# Substitutions in a minibinder against a bacterial sporulation protein

The target is a bacterial sporulation protein.

Target sequence: MHNPTGFIDPLGLAGCSLTKVNARDHDYVLKLTGSVYPQTFRHIDEAIKAGHPYIVTIQRETAKLNRKLSLKDVKTKKGADRDEWPMAMFKEGGHGASVRYIDPSDNRGAGSSIGKILSELPDGTKIRVEVLW

Starting binder sequence: VSAFEEMREDIARFLATGEPPEDFVDVIRALRRNSRGLSEAEARARIRRAFEPIAARFGGGLDELVEAMYRAIRR

A model of the two together, with the target as the first chain:
Amino acid sequence: MHNPTGFIDPLGLAGCSLTKVNARDHDYVLKLTGSVYPQTFRHIDEAIKAGHPYIVTIQRETAKLNRKLSLKDVKTKKGADRDEWPMAMFKEGGHGASVRYIDPSDNRGAGSSIGKILSELPDGTKIRVEVLW
Amino acid sequence: VSAFEEMREDIARFLATGEPPEDFVDVIRALRRNSRGLSEAEARARIRRAFEPIAARFGGGLDELVEAMYRAIRR
Repeated sequence: MHNPTGFIDPLGLAGCSLTKVNARDHDYVLKLTGSVYPQTFRHIDEAIKAGHPYIVTIQRETAKLNRKLSLKDVKTKKGADRDEWPMAMFKEGGHGASVRYIDPSDNRGAGSSIGKILSELPDGTKIRVEVLW
Repeated sequence: VSAFEEMREDIARFLATGEPPEDFVDVIRALRRNSRGLSEAEARARIRRAFEPIAARFGGGLDELVEAMYRAIRR
């Protein structure tokens, strides 16, 4: 009996692929498989197409400040998370980030997968983000 | 008062008094932890990288913000 997803993700990295590269302006490419977390990854894809950054820099020291700045004028909504692009863990996040209400299961799954795949990379690491459909 | 104007005012007050805004408490703790063992020049460079976007968006001057932050993490 096949599970249609068929995927077991013991590391919590579903939908994320990280490849080290030799590029001048980024160190890694993070590929996001859109169908795995379609609401969050569609938000990222649409935000990038609207002109938000697609090369982001890991900067955990300012993550809480960035989250406060991005969400200060965006009220909570029952049954939804306020997703940010760029994410608060990135230098490019914070004030002016794209904010969208997303289903909590989708958003928290996507955020956990991204956070975990990047977890061993030092602050200052530059990531090119691509959403694949 | 908008969130943008509130942060601008908080930064101006910080630069004038040396008292960091509440919103900077967590980043000060993180920078203090991560600057252990760094030279003054290295610590200031780390702060500069962290606050470039803040200074660009809210003003106050990056050099002044780096100095105020360095003093705050060394207390």

Every structure and effect described here comes from a computed prediction rather than a measurement.

1. What does N34T, in the binder's second helix, do to the starting design? Result: The variant ranks worse, so the starting design remains the baseline. Asn34 hydrogen-bonds to the target's Glu61 and rests against it, whereas the variant has no reliable placement. The shorter threonine probably cannot reach the same partner.

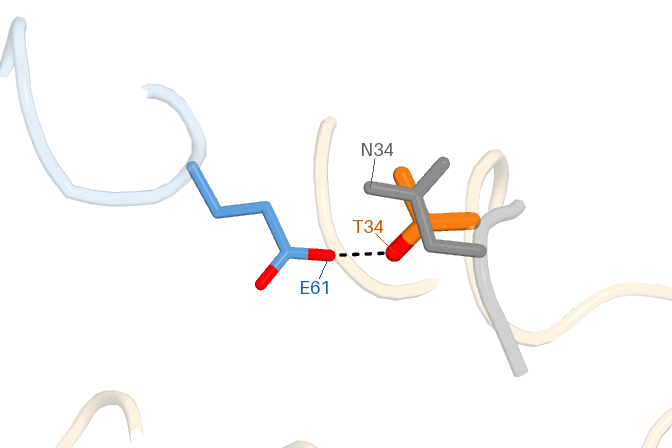
N34T beside target Glu61, with the old side chain gray, the new one orange and the target blue. Dashes in these pictures mark polar contacts in a single prediction; only those that persist from model to model count as bonds in the text.

2. How does the binder fare with R8L in its first helix? Result: It ranks better, and R8L joins the baseline. Neither side chain touches the target steadily. Elsewhere, binder Ala3 gains a backbone hydrogen bond to target Asp73, and binder Asp26 a salt bridge to target Lys64, while binder Ile54 and Phe58 lose their packing. The benefit seems indirect, perhaps a change in how the helices settle together.

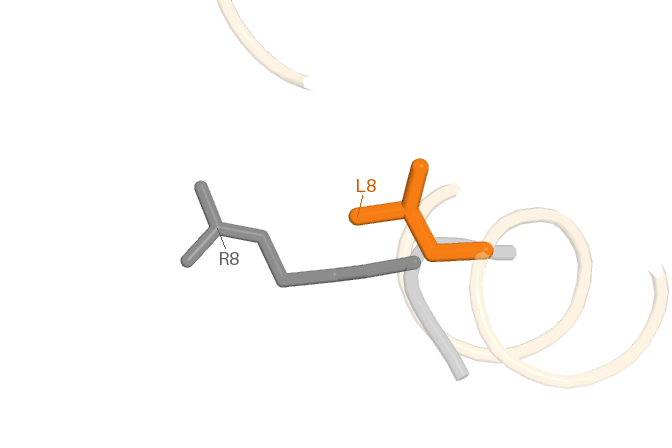
R8L, with no target residue near enough to draw.

3. What follows from R57F in the binder's third helix? Result: The substitution is predicted to impair binding severely. Arg57 hydrogen-bonds to the target's His95, which a phenylalanine side chain cannot do. Losing that polar link may be why no convincing complex emerges.

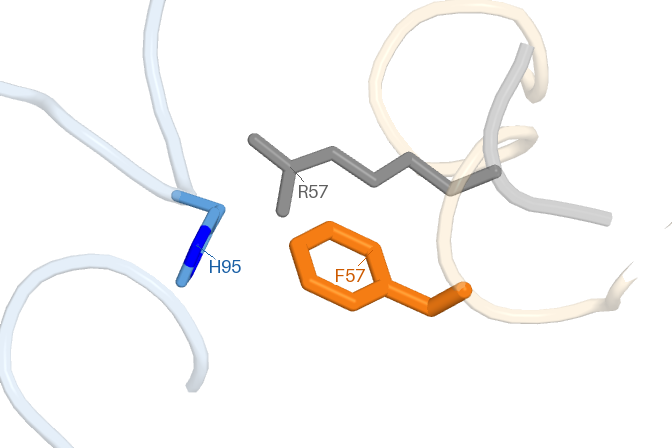
R57F next to target His95.

4. Does D26Q, in the second helix, change the ranking? Result: The variant ranks far worse. Binder Asp26 lies against target Lys64 and forms a salt bridge with it. Glutamine is polar but neutral, and the variant's uncertain docking suggests that the negative charge matters.

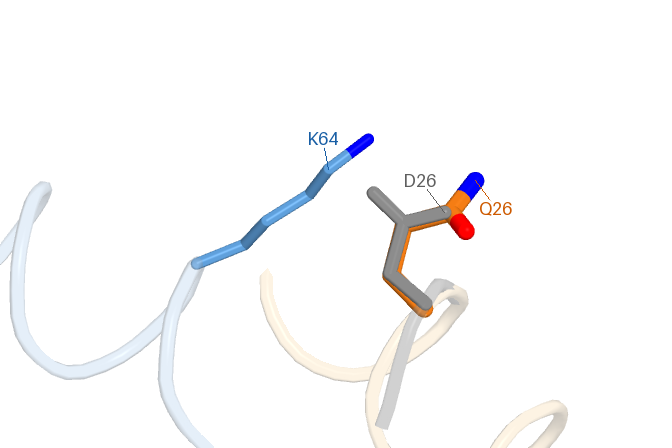
D26Q next to target Lys64.

5. What happens when D23W puts a large aromatic residue in the second helix? Result: It is predicted to destabilize the complex greatly. Binder Asp23 touches target Lys68 and pairs with its charge. Tryptophan cannot supply that salt bridge, a plausible reason why the binder finds no dependable position.

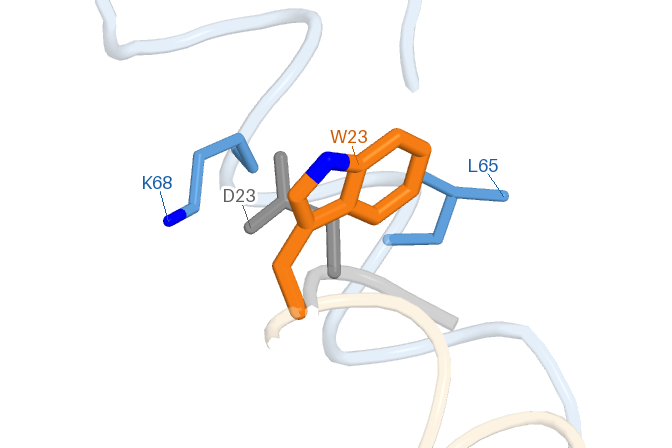
D23W laid onto the baseline pose, near target Leu65 and Lys68.

6. How does V27R, one turn further along, compare with the baseline? Result: It ranks far worse. Binder Val27 nestles against target Thr62, while the arginine variant cannot be placed with confidence. A long, charged side chain probably fits poorly where a compact, nonpolar one sat.

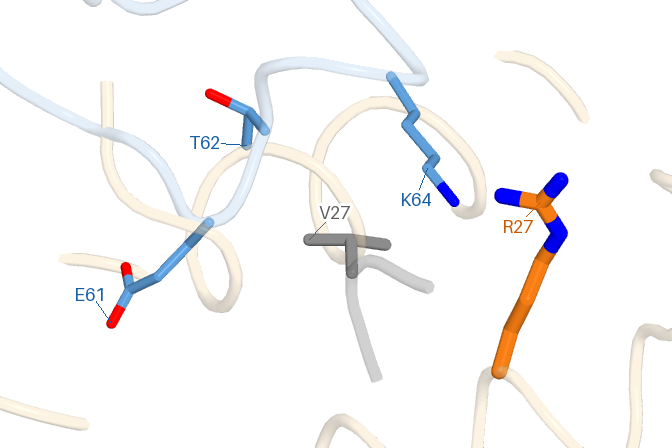
V27R laid onto the baseline pose, near target Glu61, Thr62 and Lys64.

7. What is the effect of trimming a second-helix side chain with D23A? Result: This is expected to hurt badly. Alanine cannot keep the salt bridge to target Lys68, and the docking becomes uncertain. Since small alanine and bulky tryptophan both fare poorly, lost charge is a likelier explanation than size.

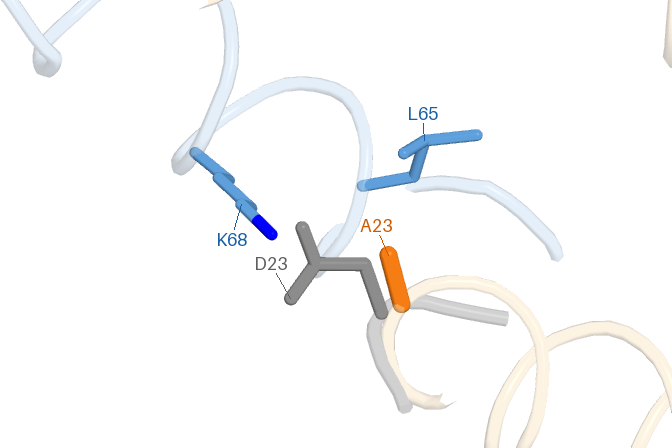
D23A near target Leu65 and Lys68.

8. Where does R46Y, in the third helix, leave the design? Result: It falls far below the baseline. Binder Arg46 forms a salt bridge with target Glu61. The variant docks differently, with Tyr46 lying against target Val36 and hydrogen-bonding to its backbone. These new contacts apparently do not make up for the original arrangement.

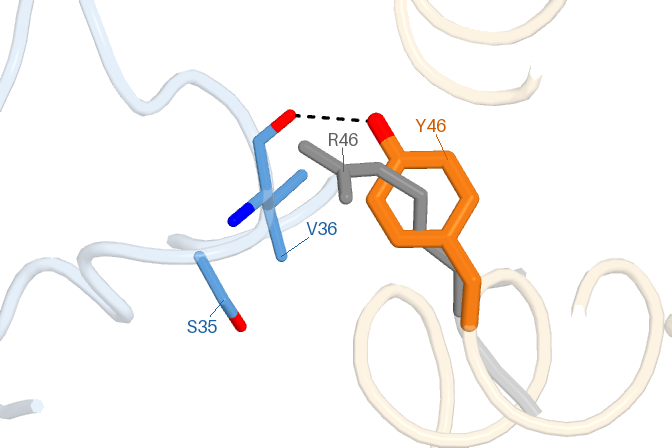
R46Y near target Ser35 and Val36, with the old binder laid onto the new pose.

9. What does R49P do in the third helix? Result: Predicted binding is much weaker. Binder Arg49 only grazes target Gln59 and Lys91, yet the variant has no trustworthy placement. Proline lacks the backbone NH used in helical hydrogen bonding, so a distorted helix may matter more than the lost side chain.

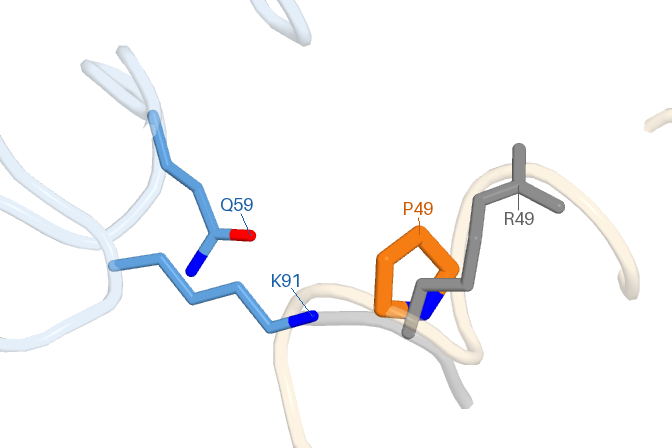
R49P near target Gln59 and Lys91.

10. How does S2Y, in the binder's N-terminal loop, affect the complex? Result: It is predicted to be strongly destabilizing. Ser2 merely brushes target Asp73, and with tyrosine the binding mode is unresolved. Crowding is conceivable, but so faint a contact does not explain the size of the loss.

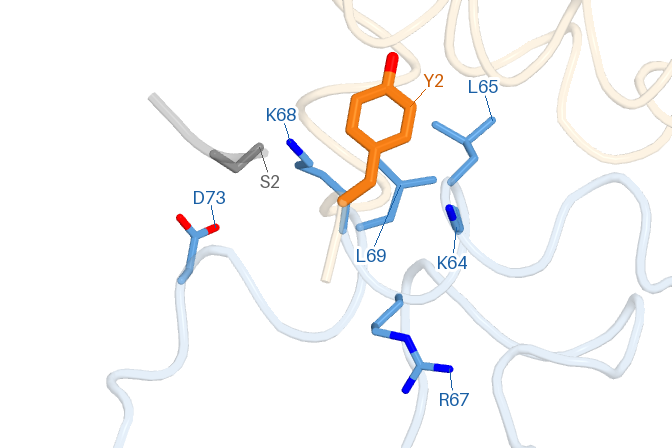
S2Y laid onto the baseline pose, near target Lys64, Leu65, Arg67, Lys68, Leu69 and Asp73.

11. And S2N at the same position? Result: This variant also ranks far worse. Like serine, Asn2 scarcely meets target Asp73, and binder Arg57 even gains a hydrogen bond to the backbone of target His95. The contacts leave this drop unexplained.

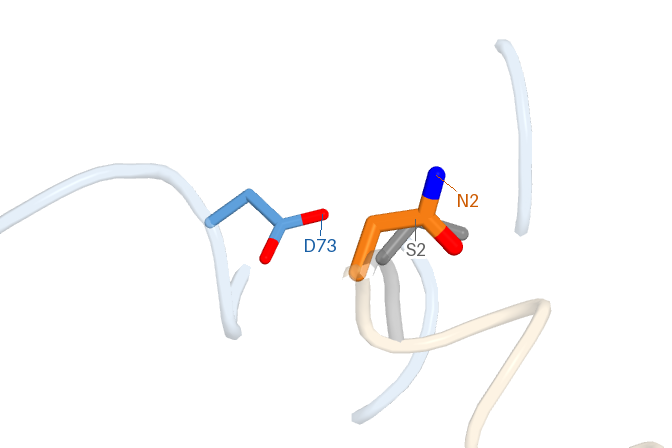
S2N next to target Asp73.

12. What comes of R46H in the third helix? Result: It is expected to hurt considerably. The baseline's salt bridge from Arg46 to target Glu61 gives way to an ill-defined complex. Histidine is shorter and mostly neutral, so this variant and the tyrosine one both suggest a need for arginine's charge and reach.

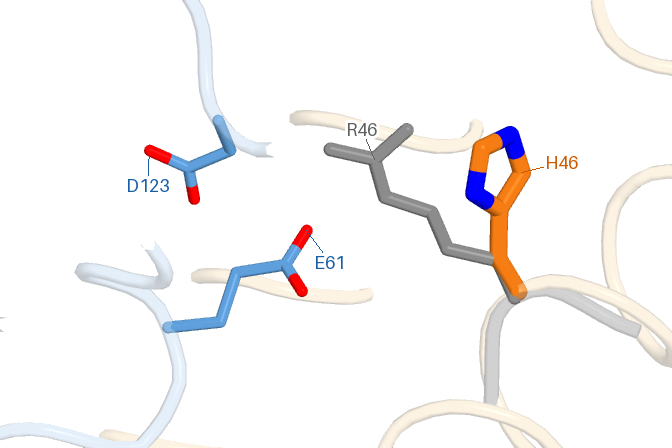
R46H laid onto the baseline pose, near target Glu61 and Asp123.

13. What if D26E lengthens a second-helix side chain by one carbon? Result: The ranking is essentially unchanged, and the baseline keeps Asp26. Glu26 still leans on target Lys64, though without the salt bridge. Set beside glutamine, this suggests that a nearby negative charge matters more than the exact pairing.

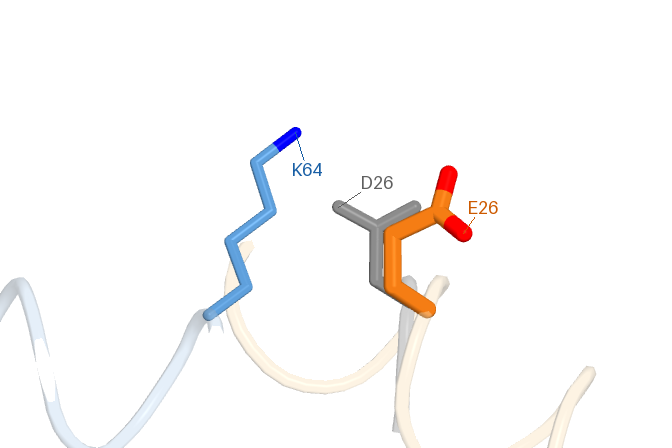
D26E next to target Lys64.

14. How does the design respond to P53I in the third helix? Result: It ranks far worse. Binder Pro53 sits against target Lys91, while the isoleucine variant lacks a credible docking. Although proline often disrupts helices, here it may provide a local shape that suits the target.

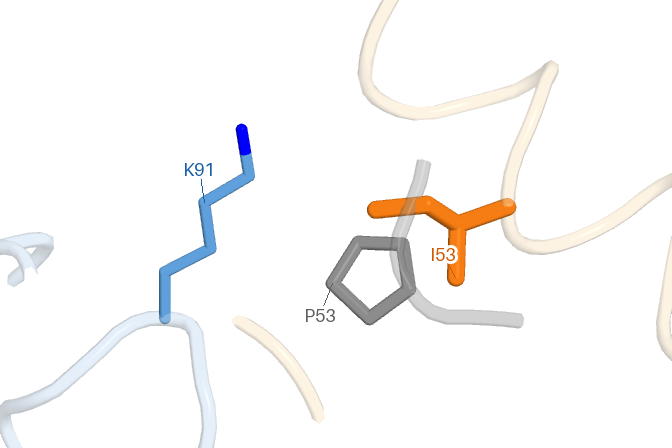
P53I laid onto the baseline pose, near target Lys91.

15. What about an aromatic residue there, with P53F? Result: This too is predicted to impair binding sharply. No clear arrangement replaces the one in which Pro53 meets target Lys91. Two different hydrophobic replacements fare poorly, pointing to proline's compactness or backbone geometry as the useful feature.

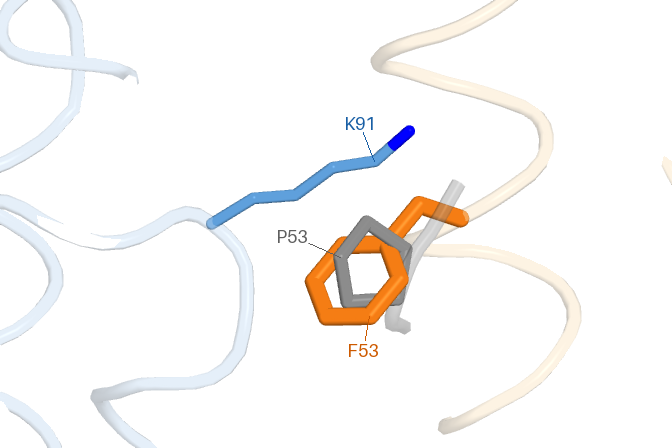
P53F laid onto the baseline pose, near target Lys91.

16. How does V27K, in the second helix, rank? Result: Far worse than the baseline. Binder Val27 fits against target Thr62, but with lysine the binder's position is in doubt. As with arginine, length may be the trouble, or positive charge close to target Lys64.

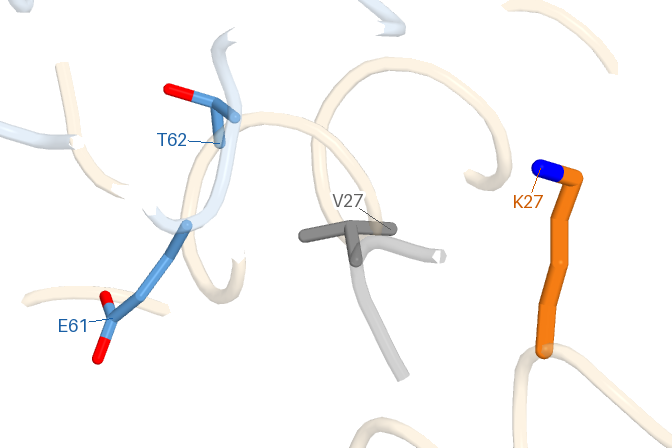
V27K laid onto the baseline pose, near target Glu61 and Thr62.

17. What does A50V do in the third helix? Result: It is predicted to improve binding greatly, and the baseline becomes R8L/A50V. Val50 keeps alanine's backbone hydrogen bond to target Gln59 and adds packing against that residue, probably filling spare room. Binder Asn34 also gains a hydrogen bond to target Asp123, although binder Asp26 and Asn34 stop packing against target Lys64 and Glu61, respectively.

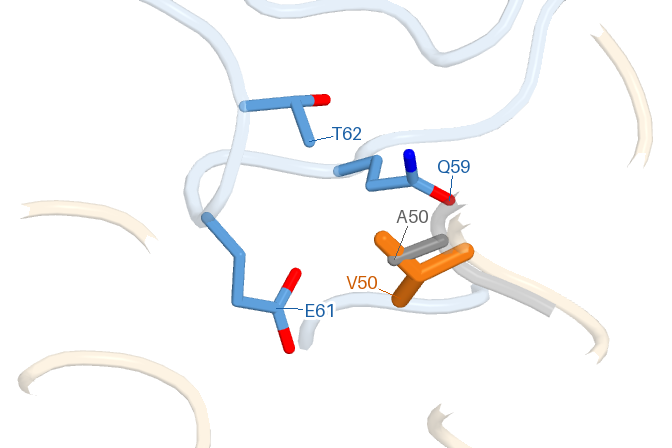
A50V near target Gln59, Glu61 and Thr62.

18. What happens when V50H changes that position again? Result: The variant ranks far worse than the new baseline. Valine's fit against target Gln59 is replaced by an uncertain complex. With valine ahead of both alanine and histidine, the site seems to suit modest nonpolar bulk but not a larger, polar ring.

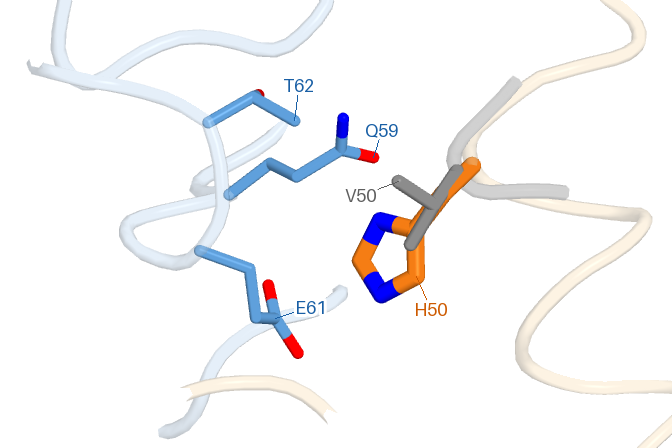
V50H laid onto the baseline pose, near target Gln59, Glu61 and Thr62.

19. How does E52F, in the third helix, affect the complex? Result: It is predicted to destabilize it markedly. Binder Glu52 forms a salt bridge with target Lys91, whereas Phe52 makes no lasting contact. Binder Leu31 also loses its packing against target Glu61, and binder Asn34 its bond to target Asp123. New contacts from binder Asp26 and Arg57 to target Lys64 and His95, respectively, apparently cannot compensate.

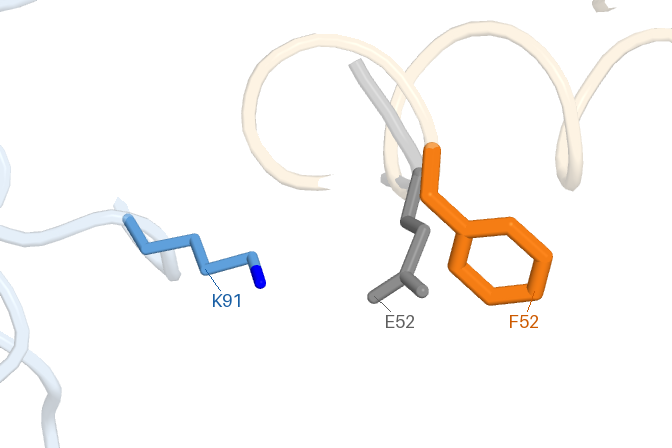
E52F next to target Lys91.

The best design overall is R8L/A50V, which ranks far better than the start and has a confidently predicted interface.

Final binder sequence: VSAFEEMLEDIARFLATGEPPEDFVDVIRALRRNSRGLSEAEARARIRRVFEPIAARFGGGLDELVEAMYRAIRR

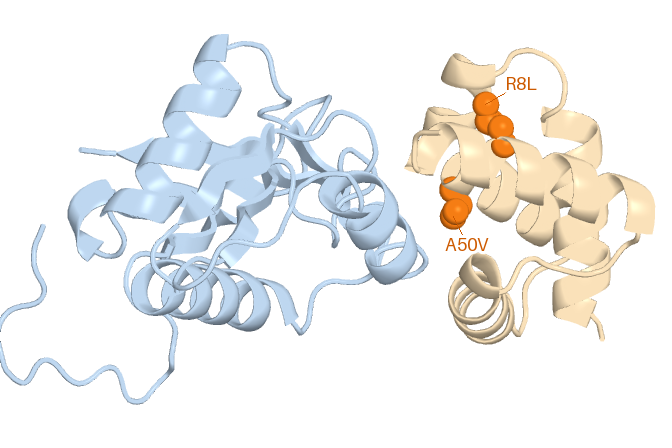
The final complex, with the target pale blue, the binder pale orange and the side chains changed by R8L/A50V as orange spheres.

The predictions favor a binder that matches this target's charges. Acidic residues at binder positions 23, 26 and 52 face target Lys68, Lys64 and Lys91, while binder Arg46 pairs with target Glu61. Binder Asn34 adds hydrogen bonds to target Glu61 and Asp123. Among these polar contacts, compact side chains are preferred: Val27 against target Thr62 and Leu65, Val50 against target Gln59, and Pro53 against target Lys91. Binder Ala3, Phe4, Glu6, Met7 and Phe24 also contact the target, but no variant tests them.

The predictions also favor leucine at binder position 8 and keeping Ser2 and Arg57, although none of these has a steady target contact in the final complex. They disfavor neutralizing the paired charges, putting long basic residues at position 27, and introducing proline at 49, histidine at 50 or larger hydrophobic residues at 53.